A phenylalanine on one of the target's helices offers its ring to the binder, in a patch shared with leucine and isoleucine side chains. Nearby lie a loop with a second phenylalanine and the backbone of a short strand. The target is a putative pre-16S rRNA nuclease from Candidatus Dependentiae, possibly a single domain of it, and the binder is a 63-residue minibinder with two helices. However plausible they look, all structures and binding effects here are computed, not measured.

Target sequence: MPKIMALDLGDQWVGIALSDTSLIFAKPNTTVNINDIEEFLSNFIEKENIKEIVIGYPKTLRGTESEQTLKVLNWKSQVEKKFPEIKFVLWDERLSSKRAAALKPAKTKDEKLKSHAIAAAFILDSYLSFLSSRI

Starting binder: DESSYAKLLKLLYKLKAKKLRELLEKFKKMDEKGKRKIYSRIKRAIKEFKEFEREYKEYKKKQ

Folding the sequences together gives this model.
Amino acid sequence: MPKIMALDLGDQWVGIALSDTSLIFAKPNTTVNINDIEEFLSNFIEKENIKEIVIGYPKTLRGTESEQTLKVLNWKSQVEKKFPEIKFVLWDERLSSKRAAALKPAKTKDEKLKSHAIAAAFILDSYLSFLSSRI
Amino acid sequence: DESSYAKLLKLLYKLKAKKLRELLEKFKKMDEKGKRKIYSRIKRAIKEFKEFEREYKEYKKKQ
Repeated sequence: MPKIMALDLGDQWVGIALSDTSLIFAKPNTTVNINDIEEFLSNFIEKENIKEIVIGYPKTLRGTESEQTLKVLNWKSQVEKKFPEIKFVLWDERLSSKRAAALKPAKTKDEKLKSHAIAAAFILDSYLSFLSSRI
Repeated sequence: DESSYAKLLKLLYKLKAKKLRELLEKFKKMDEKGKRKIYSRIKRAIKEFKEFEREYKEYKKKQ
């Protein structure tokens, strides 16, 4: 089965996670600058045969849209035009938001960047669990 | 006190362990035909978990 990718879309950095072909585990992959994400996606989609990309949806606890939510929606609209064959899915990142709120700052810049990839892995894991529960 | 990265990594490890445990429990309960169908997926899942576990333990040693 095609692998599924997830994005933790931030203002500067995008965390990337990738599933296995059995759609069981979400693995942190890398973190890329937001300005490089479209080039990264172009290469990575072909390399990994990606057909579906999950985007973390930063909802408030009250369920209202924020400025960040609108940025994610606008970005999704733009990439759908560039990659029309890819299914883009908005996915609730409640676990990622909850975990981030409980955390102290990362110790190094490298750990800070890797934390974005781990956040994407939590988003993807939640989505994979949803898919498995449908069958 | 653990950093945000350390806490996230620990939570991810626990999540993967839980998923593997649940998968193995389902595998044990399958009949022989069912077991043969998913055996390669089970082997791959174990290998991937062991690789992540090794990385996690190495990270912990350096803390």

In the starting design, which is the current lead, helix 1 lays L8, L11, L12 and L15 against target F122, while its K19 forms a salt bridge with target D125. Helix 2 meets the target loop around S22. Edits always refer to binder positions.

The first candidate, S4F with R41N and E48R, ranks lower. Binder S4 hydrogen-bonds to the backbone of target K104 and A106, and R41 to that of target S22. Phenylalanine lacks serine's hydroxyl and asparagine lacks arginine's reach, which may outweigh any relief from removing E48's negative charge beside target D20. The candidate has no reliable pose to check this against.

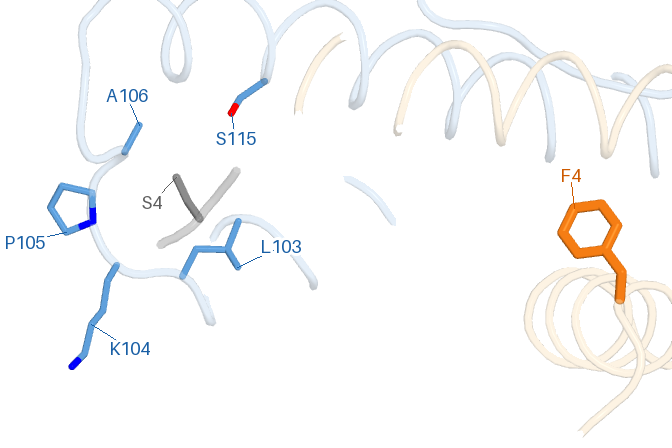
S4F laid onto the earlier design's pose near target L103, K104 and A106, with the old side chain gray, the new one orange and target residues blue. Only one of the repeated predictions is pictured each time, with dashes for its possible hydrogen bonds; a bond that most other predictions lack is treated as absent in the text.

L8I, L11A and E48R together are disfavored by the calculation. In the lead, L8 sits among target L103, S115, I118 and F122, and L11 rests on target R99 and F122. Reshaping one leucine and trimming the other could loosen this patch, though the new contacts cannot be placed with confidence.

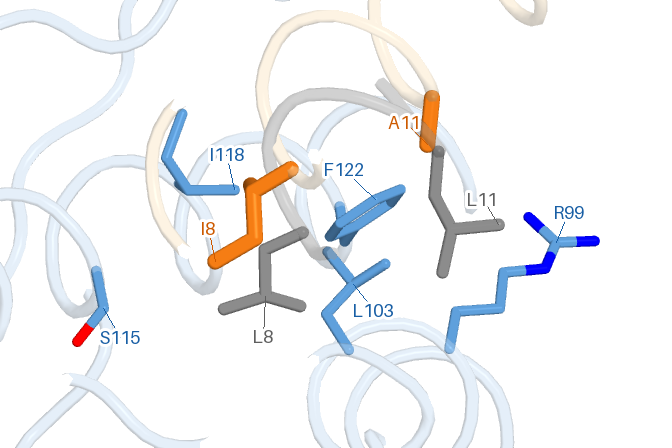
L8I and L11A with target R99, L103, I118 and F122.

With S3E, L8K and Y59H, predicted affinity falls. Lysine brings a charge to the largely nonpolar surroundings of L8, and histidine may not reproduce the hydrogen bond from Y59 to target E111. S3 had rested against target K107. No dependable pose emerges, and the effects cannot be separated.

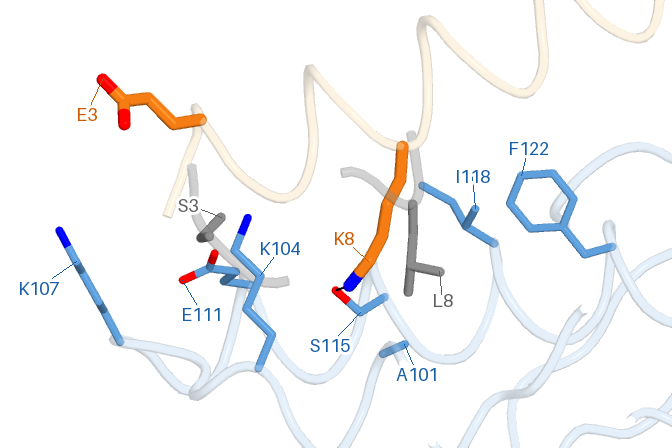
L8K and S3E with target K107, E111, I118 and F122.

L23E, made alone, ranks far higher. The leucine in helix 1 only grazed target I24, whereas the glutamate packs against both I24 and F25. Its methylene groups can plausibly lie on these side chains while the carboxylate stays in water. Elsewhere, binder L9, L12 and K16 lose packing on target I118, A121 and F25 respectively, so the contacts do not fully explain the size of the gain. This candidate becomes the current lead.

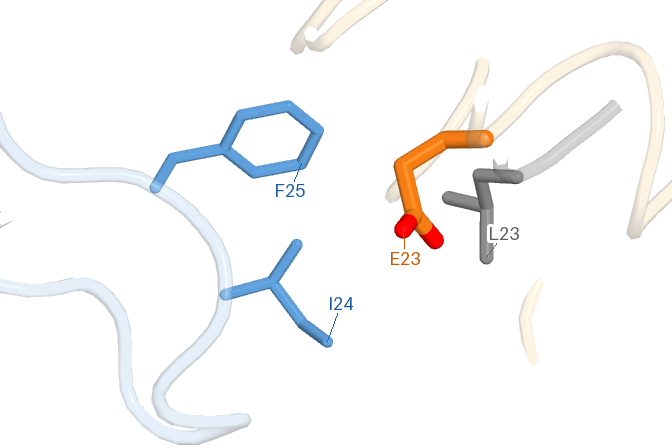
L23E with target I24 and F25.

Combining Y5R, L15Y and K19V makes predicted affinity fall sharply. The lead's Y5 covers target E111, K114 and I118, L15 lies on target F122 and D125, and K19 bonds to target D125 and S129. Valine can make neither of those side-chain bonds, one possible reason among several for a result with no trustworthy pose.

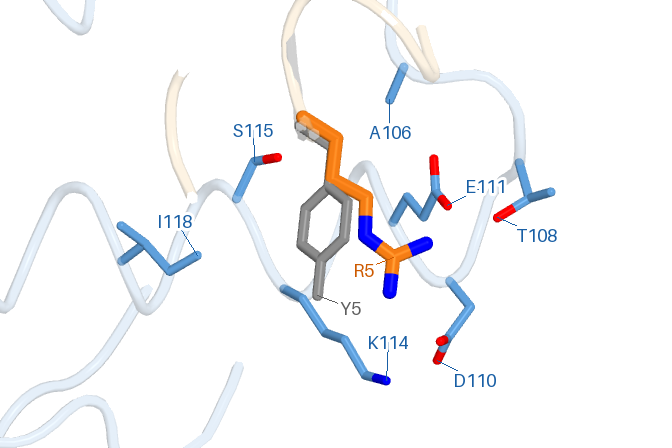
Y5R laid onto the earlier design's pose near target E111, K114 and I118.

The candidate carrying L12Q, L20V and E48G ranks far lower. L12 packs against target I118 in the lead, while L20 only brushes target F25 and E48 has no lasting partner. A polar amide on the hydrophobic face is a reasonable suspect, as is a helix-loosening glycine, but the binder's placement is unresolved.

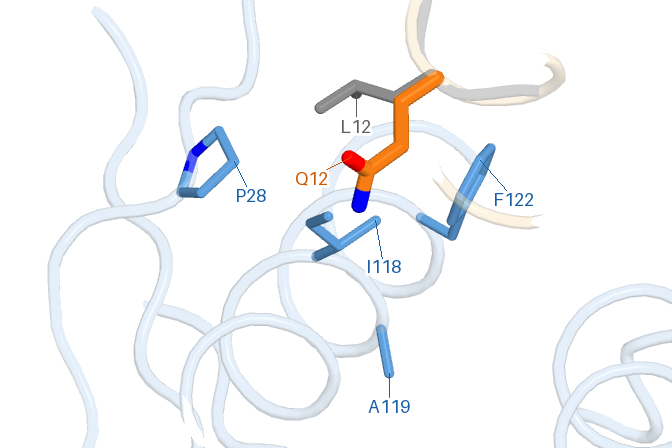
L12Q laid onto the earlier design's pose near target P28, I118 and F122.

S3A, L11N and L12F are strongly disfavored as a set. F12 extends the leucine's contact with target I118 to P28, A121 and F122, and binder L8 also reaches F122. However, N11 all but leaves that ring, A3 has no steady contact, and S4 loses its backbone hydrogen bond to target K104. Wider contact at one position does not guarantee a more favorable interface.

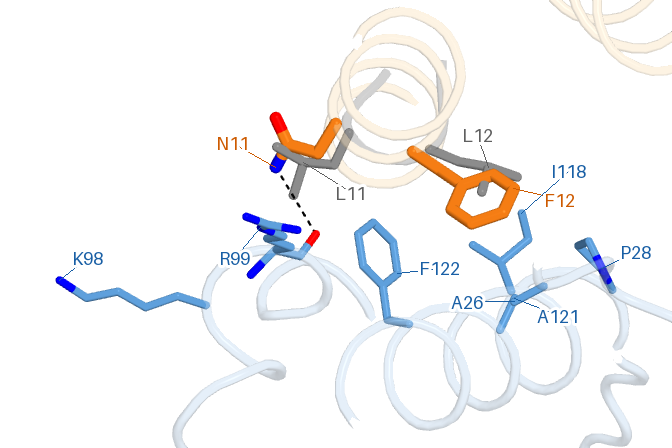
L12F and L11N with target P28, I118, A121 and F122.

Predicted affinity falls steeply with L11F, R41L and E48Y. Leucine cannot supply the side-chain hydrogen bonding that R41 offers target S22, and a rigid ring may fit against target F122 less well than L11 does. E48 had no stable contact to lose. With the pose uncertain, these remain conjectures.

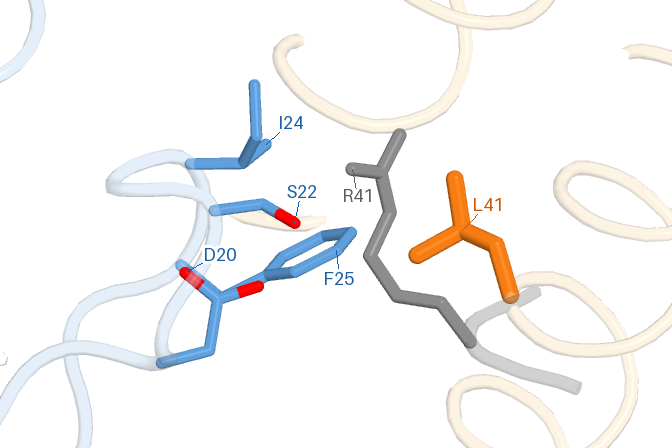
R41L laid onto the earlier design's pose near target D20, S22 and I24.

Next come K7L, L12A and L15Y, which rank far lower. K7 has no steady partner in this lead, but L12 packs on target I118 and L15 on target F122 and D125. Shrinking one leucine while enlarging its neighbor a turn away may spoil the fit of the helix face, although no convincing pose is available.

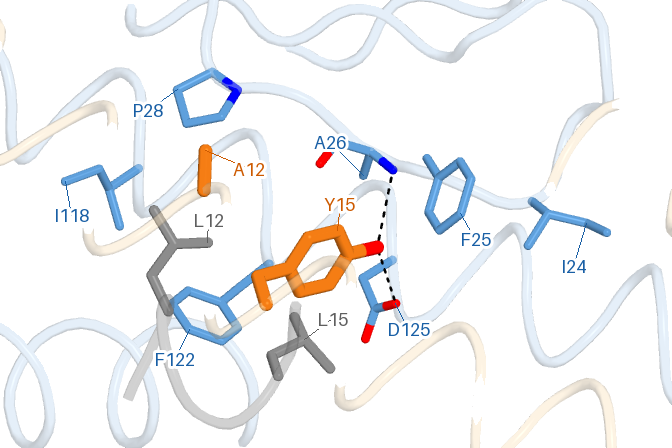
L15Y and L12A with target I118, F122 and D125.

The single edit L11R ranks lower. Arginine still packs on target F122, binder L8 joins it there, and binder D1 gains a salt bridge to target K104. These contacts do not account for the decline. One inference is that leucine's compact, uncharged side chain suits this spot better than a long, charged one.

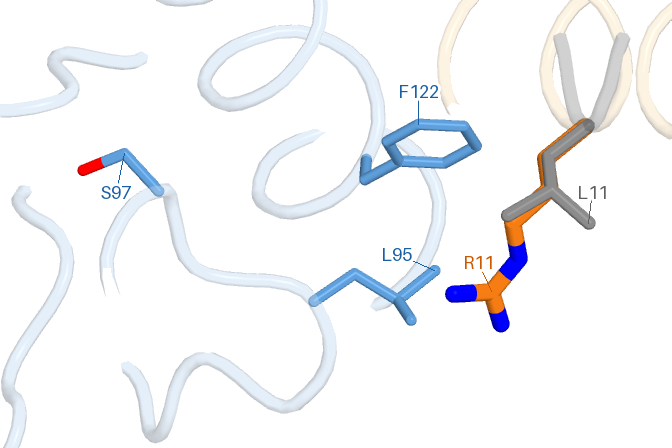
L11R with target L95, S97 and F122.

The calculation strongly disfavors S4K with E23R and R41I, and finds no reliable placement. In the lead, S4 shares a backbone hydrogen bond with target K104, E23 rests on target I24 and F25, and R41 bonds to target S22. The edits reverse the charge at position 23, put a lysine beside a target lysine and remove a polar side chain from helix 2. Any of these could contribute.

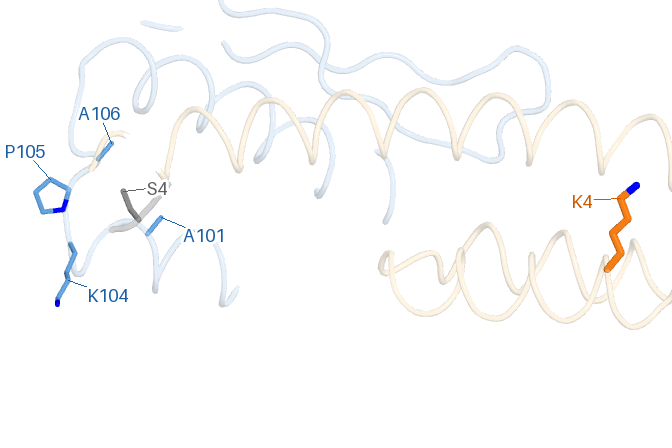
S4K laid onto the earlier design's pose near target K104, P105 and A106.

With L8A, K16N and A45G, predicted affinity rises. The pose shifts, and A8 meets target L103, I118 and F122, where the lead's leucine packed only on target S115. N16 packs on target F25 and hydrogen-bonds to the backbone of target A26, which the lysine hardly reached. G45 trades alanine's contact with F25 for a backbone hydrogen bond to target S22.

Binder L9, L11 and L12 regain packing on target I118, R99 and A121 respectively, while S4 loses its backbone bond to target K104, and K19 and E23 leave target F25. Smaller side chains may let the helices settle closer, though no single edit can be credited. All three are carried forward with L23E in the current lead.

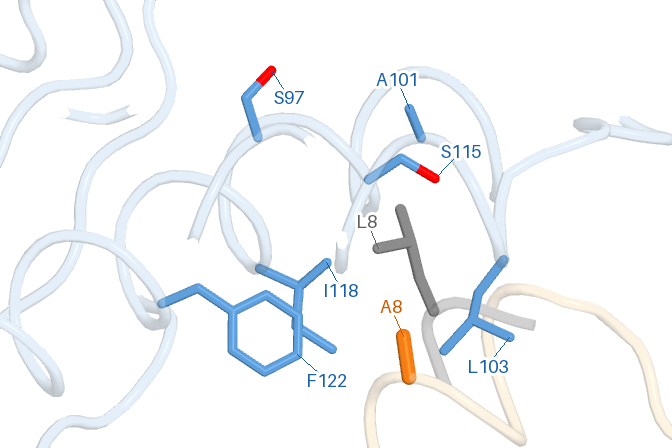
L8A with target L103, S115, I118 and F122.

N16I on its own ranks far lower. Isoleucine keeps the packing on target F25, but the hydrogen bond to the target A26 backbone disappears. Binder A8, L11 and K19 also lose contact with target F122, R99 and I24 respectively. This suggests that the asparagine's amide helps hold helix 1 in register, a job a hydrocarbon side chain cannot do.

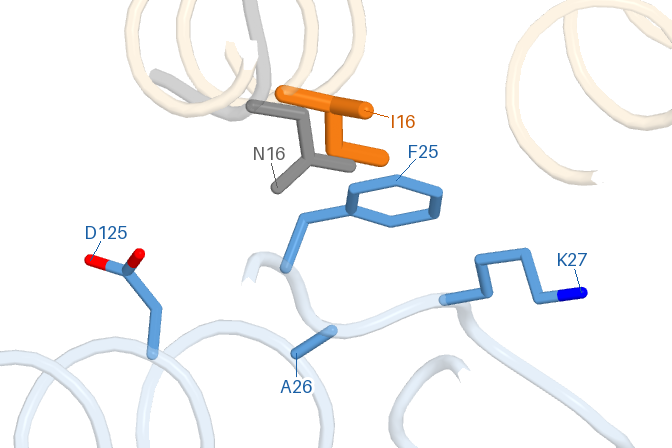
N16I with target F25, A26 and K27.

L9F leaves predicted affinity about level, and the lead stays. The ring packs on target I118 just as leucine does, so its extra bulk finds no new partner. Elsewhere, binder D1 gains a backbone hydrogen bond to target K107 and binder L20 slips off target I24.

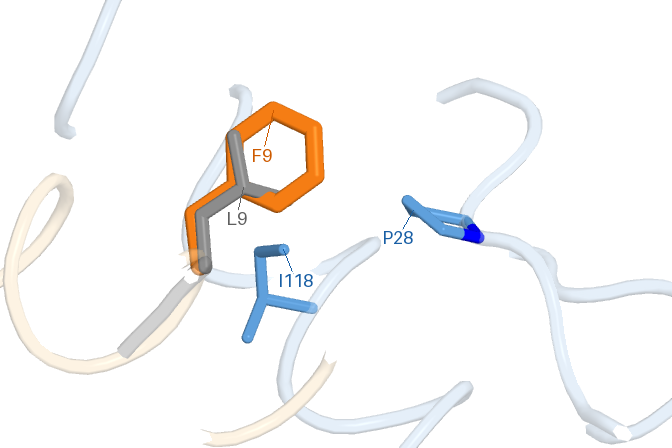
L9F with target P28 and I118.

Together, L11M, N16R and E23R are heavily disfavored. They replace the lead's contacts from L11 to target R99 and F122, from N16 to target F25 and A26, and from E23 to target I24. Arginine may be too long to copy asparagine's backbone bond, but an unresolved pose leaves the cause open.

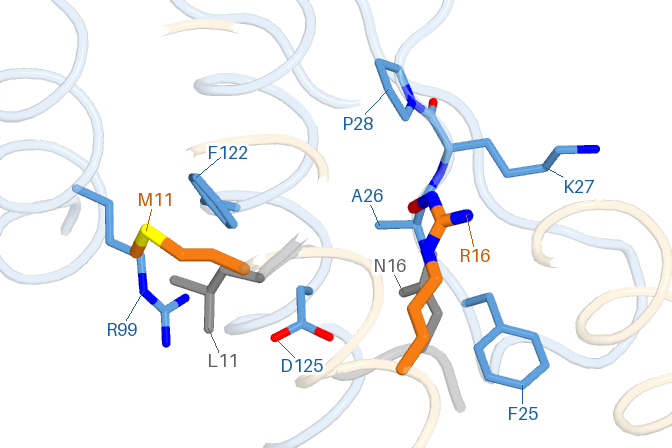
N16R and L11M with target F25, A26, R99 and F122.

K14Y ranks about the same and is not kept. Neither side chain makes steady contact with the target, consistent with a position facing away from the interface. Binder L20 again leaves target I24, at no evident cost.

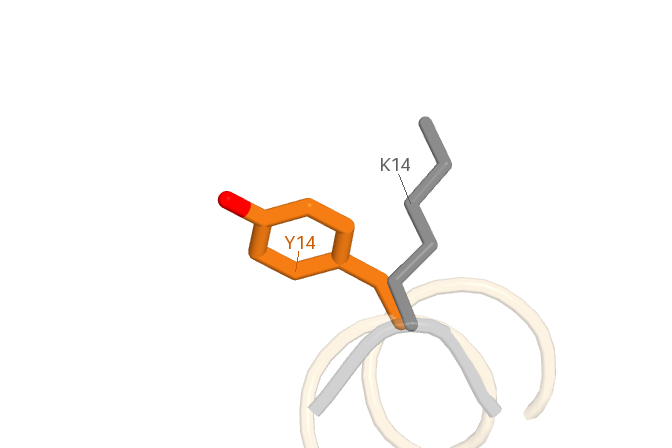
K14Y, with no target residue close enough to be drawn.

For K7L, predicted affinity falls. Both residues pack on target L103, but in the candidate binder K19 loses its packing on target D125 and L20 on target I24. Lysine's chain may already provide the useful nonpolar contact while keeping a charged tip in water, though the local contacts alone do not explain the difference.

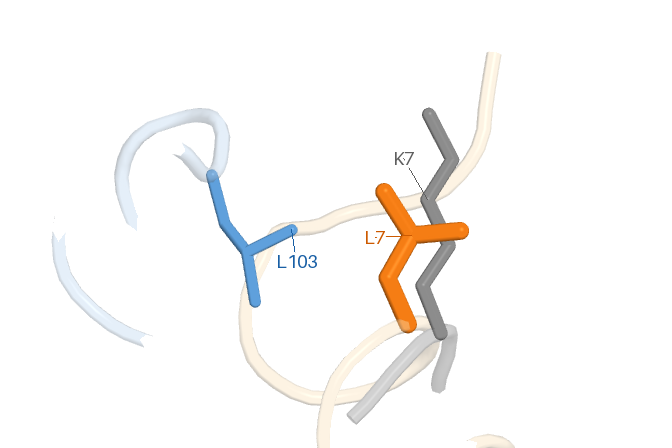
K7L with target L103.

The combination of S4A, K7Q and E22R ranks lower. A4 packs on target K104 and P105 but loses serine's hydrogen bond to the target L103 backbone, and Q7 scarcely reaches L103. R22, replacing a residue with no steady contact, bonds to target S132. That apparently does not offset the looser hold near L103 and the packing lost by binder K19, L20 and R41.

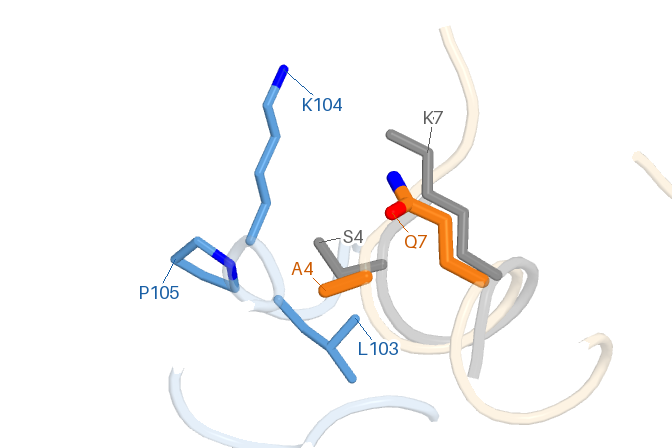
S4A and K7Q with target L103, K104 and P105.

E23Y is disfavored by the calculation. Tyrosine keeps the contact with target I24 and adds target S132 and I135, while binder K26 bonds to the S132 backbone and E48 packs on target F25. Meanwhile binder K19 loses its packing on target D125 and S129 and its hydrogen bond to the D125 backbone. The ring may gain its contacts at the expense of this neighbor one turn away.

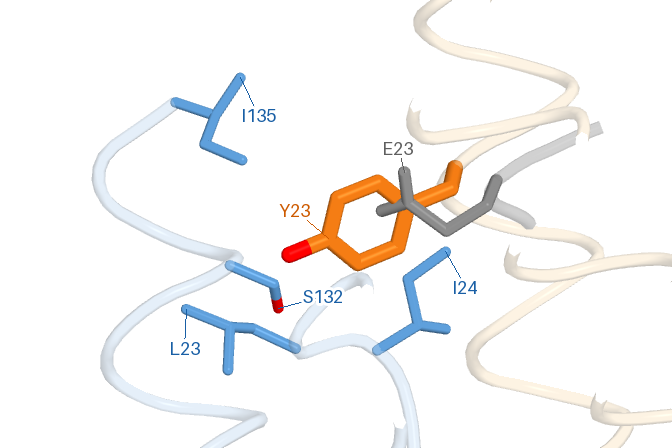
E23Y with target I24, S132 and I135.

The best design overall carries L8A, K16N, L23E and A45G. It ranks far higher than the start, and its interface is predicted with confidence.

Final binder: DESSYAKALKLLYKLNAKKLREELEKFKKMDEKGKRKIYSRIKRGIKEFKEFEREYKEYKKKQ

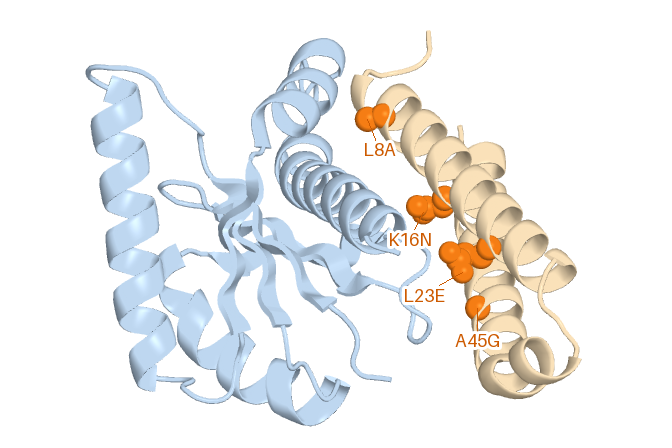
The whole final complex, with the target pale blue, the binder pale orange and side chains that differ from the start as orange spheres.

For this target, the predictions favor a nonpolar face on helix 1, with binder A8, L11, L12 and L15 around target F122. Leucine is preferred to arginine at 11, and position 9 accepts leucine or phenylalanine against target I118. Alanine at 8 and glycine at 45 belong to the favored pose, although neither is tested alone.

Around that face, the calculation favors polar side chains with the right reach: asparagine at 16 for the target A26 backbone, glutamate at 23 beside target I24, and lysine at 7 along target L103. The favored design also keeps S4 bonded to the target L103 backbone, Y5 on target I118, K19 paired with target D125 and S129, and R41 at target S22, though edits at these positions come only in combinations. The predictions argue against hydrophobic replacements at 7 and 16, leucine or tyrosine at 23, and added bulk that draws K19 away from its partners.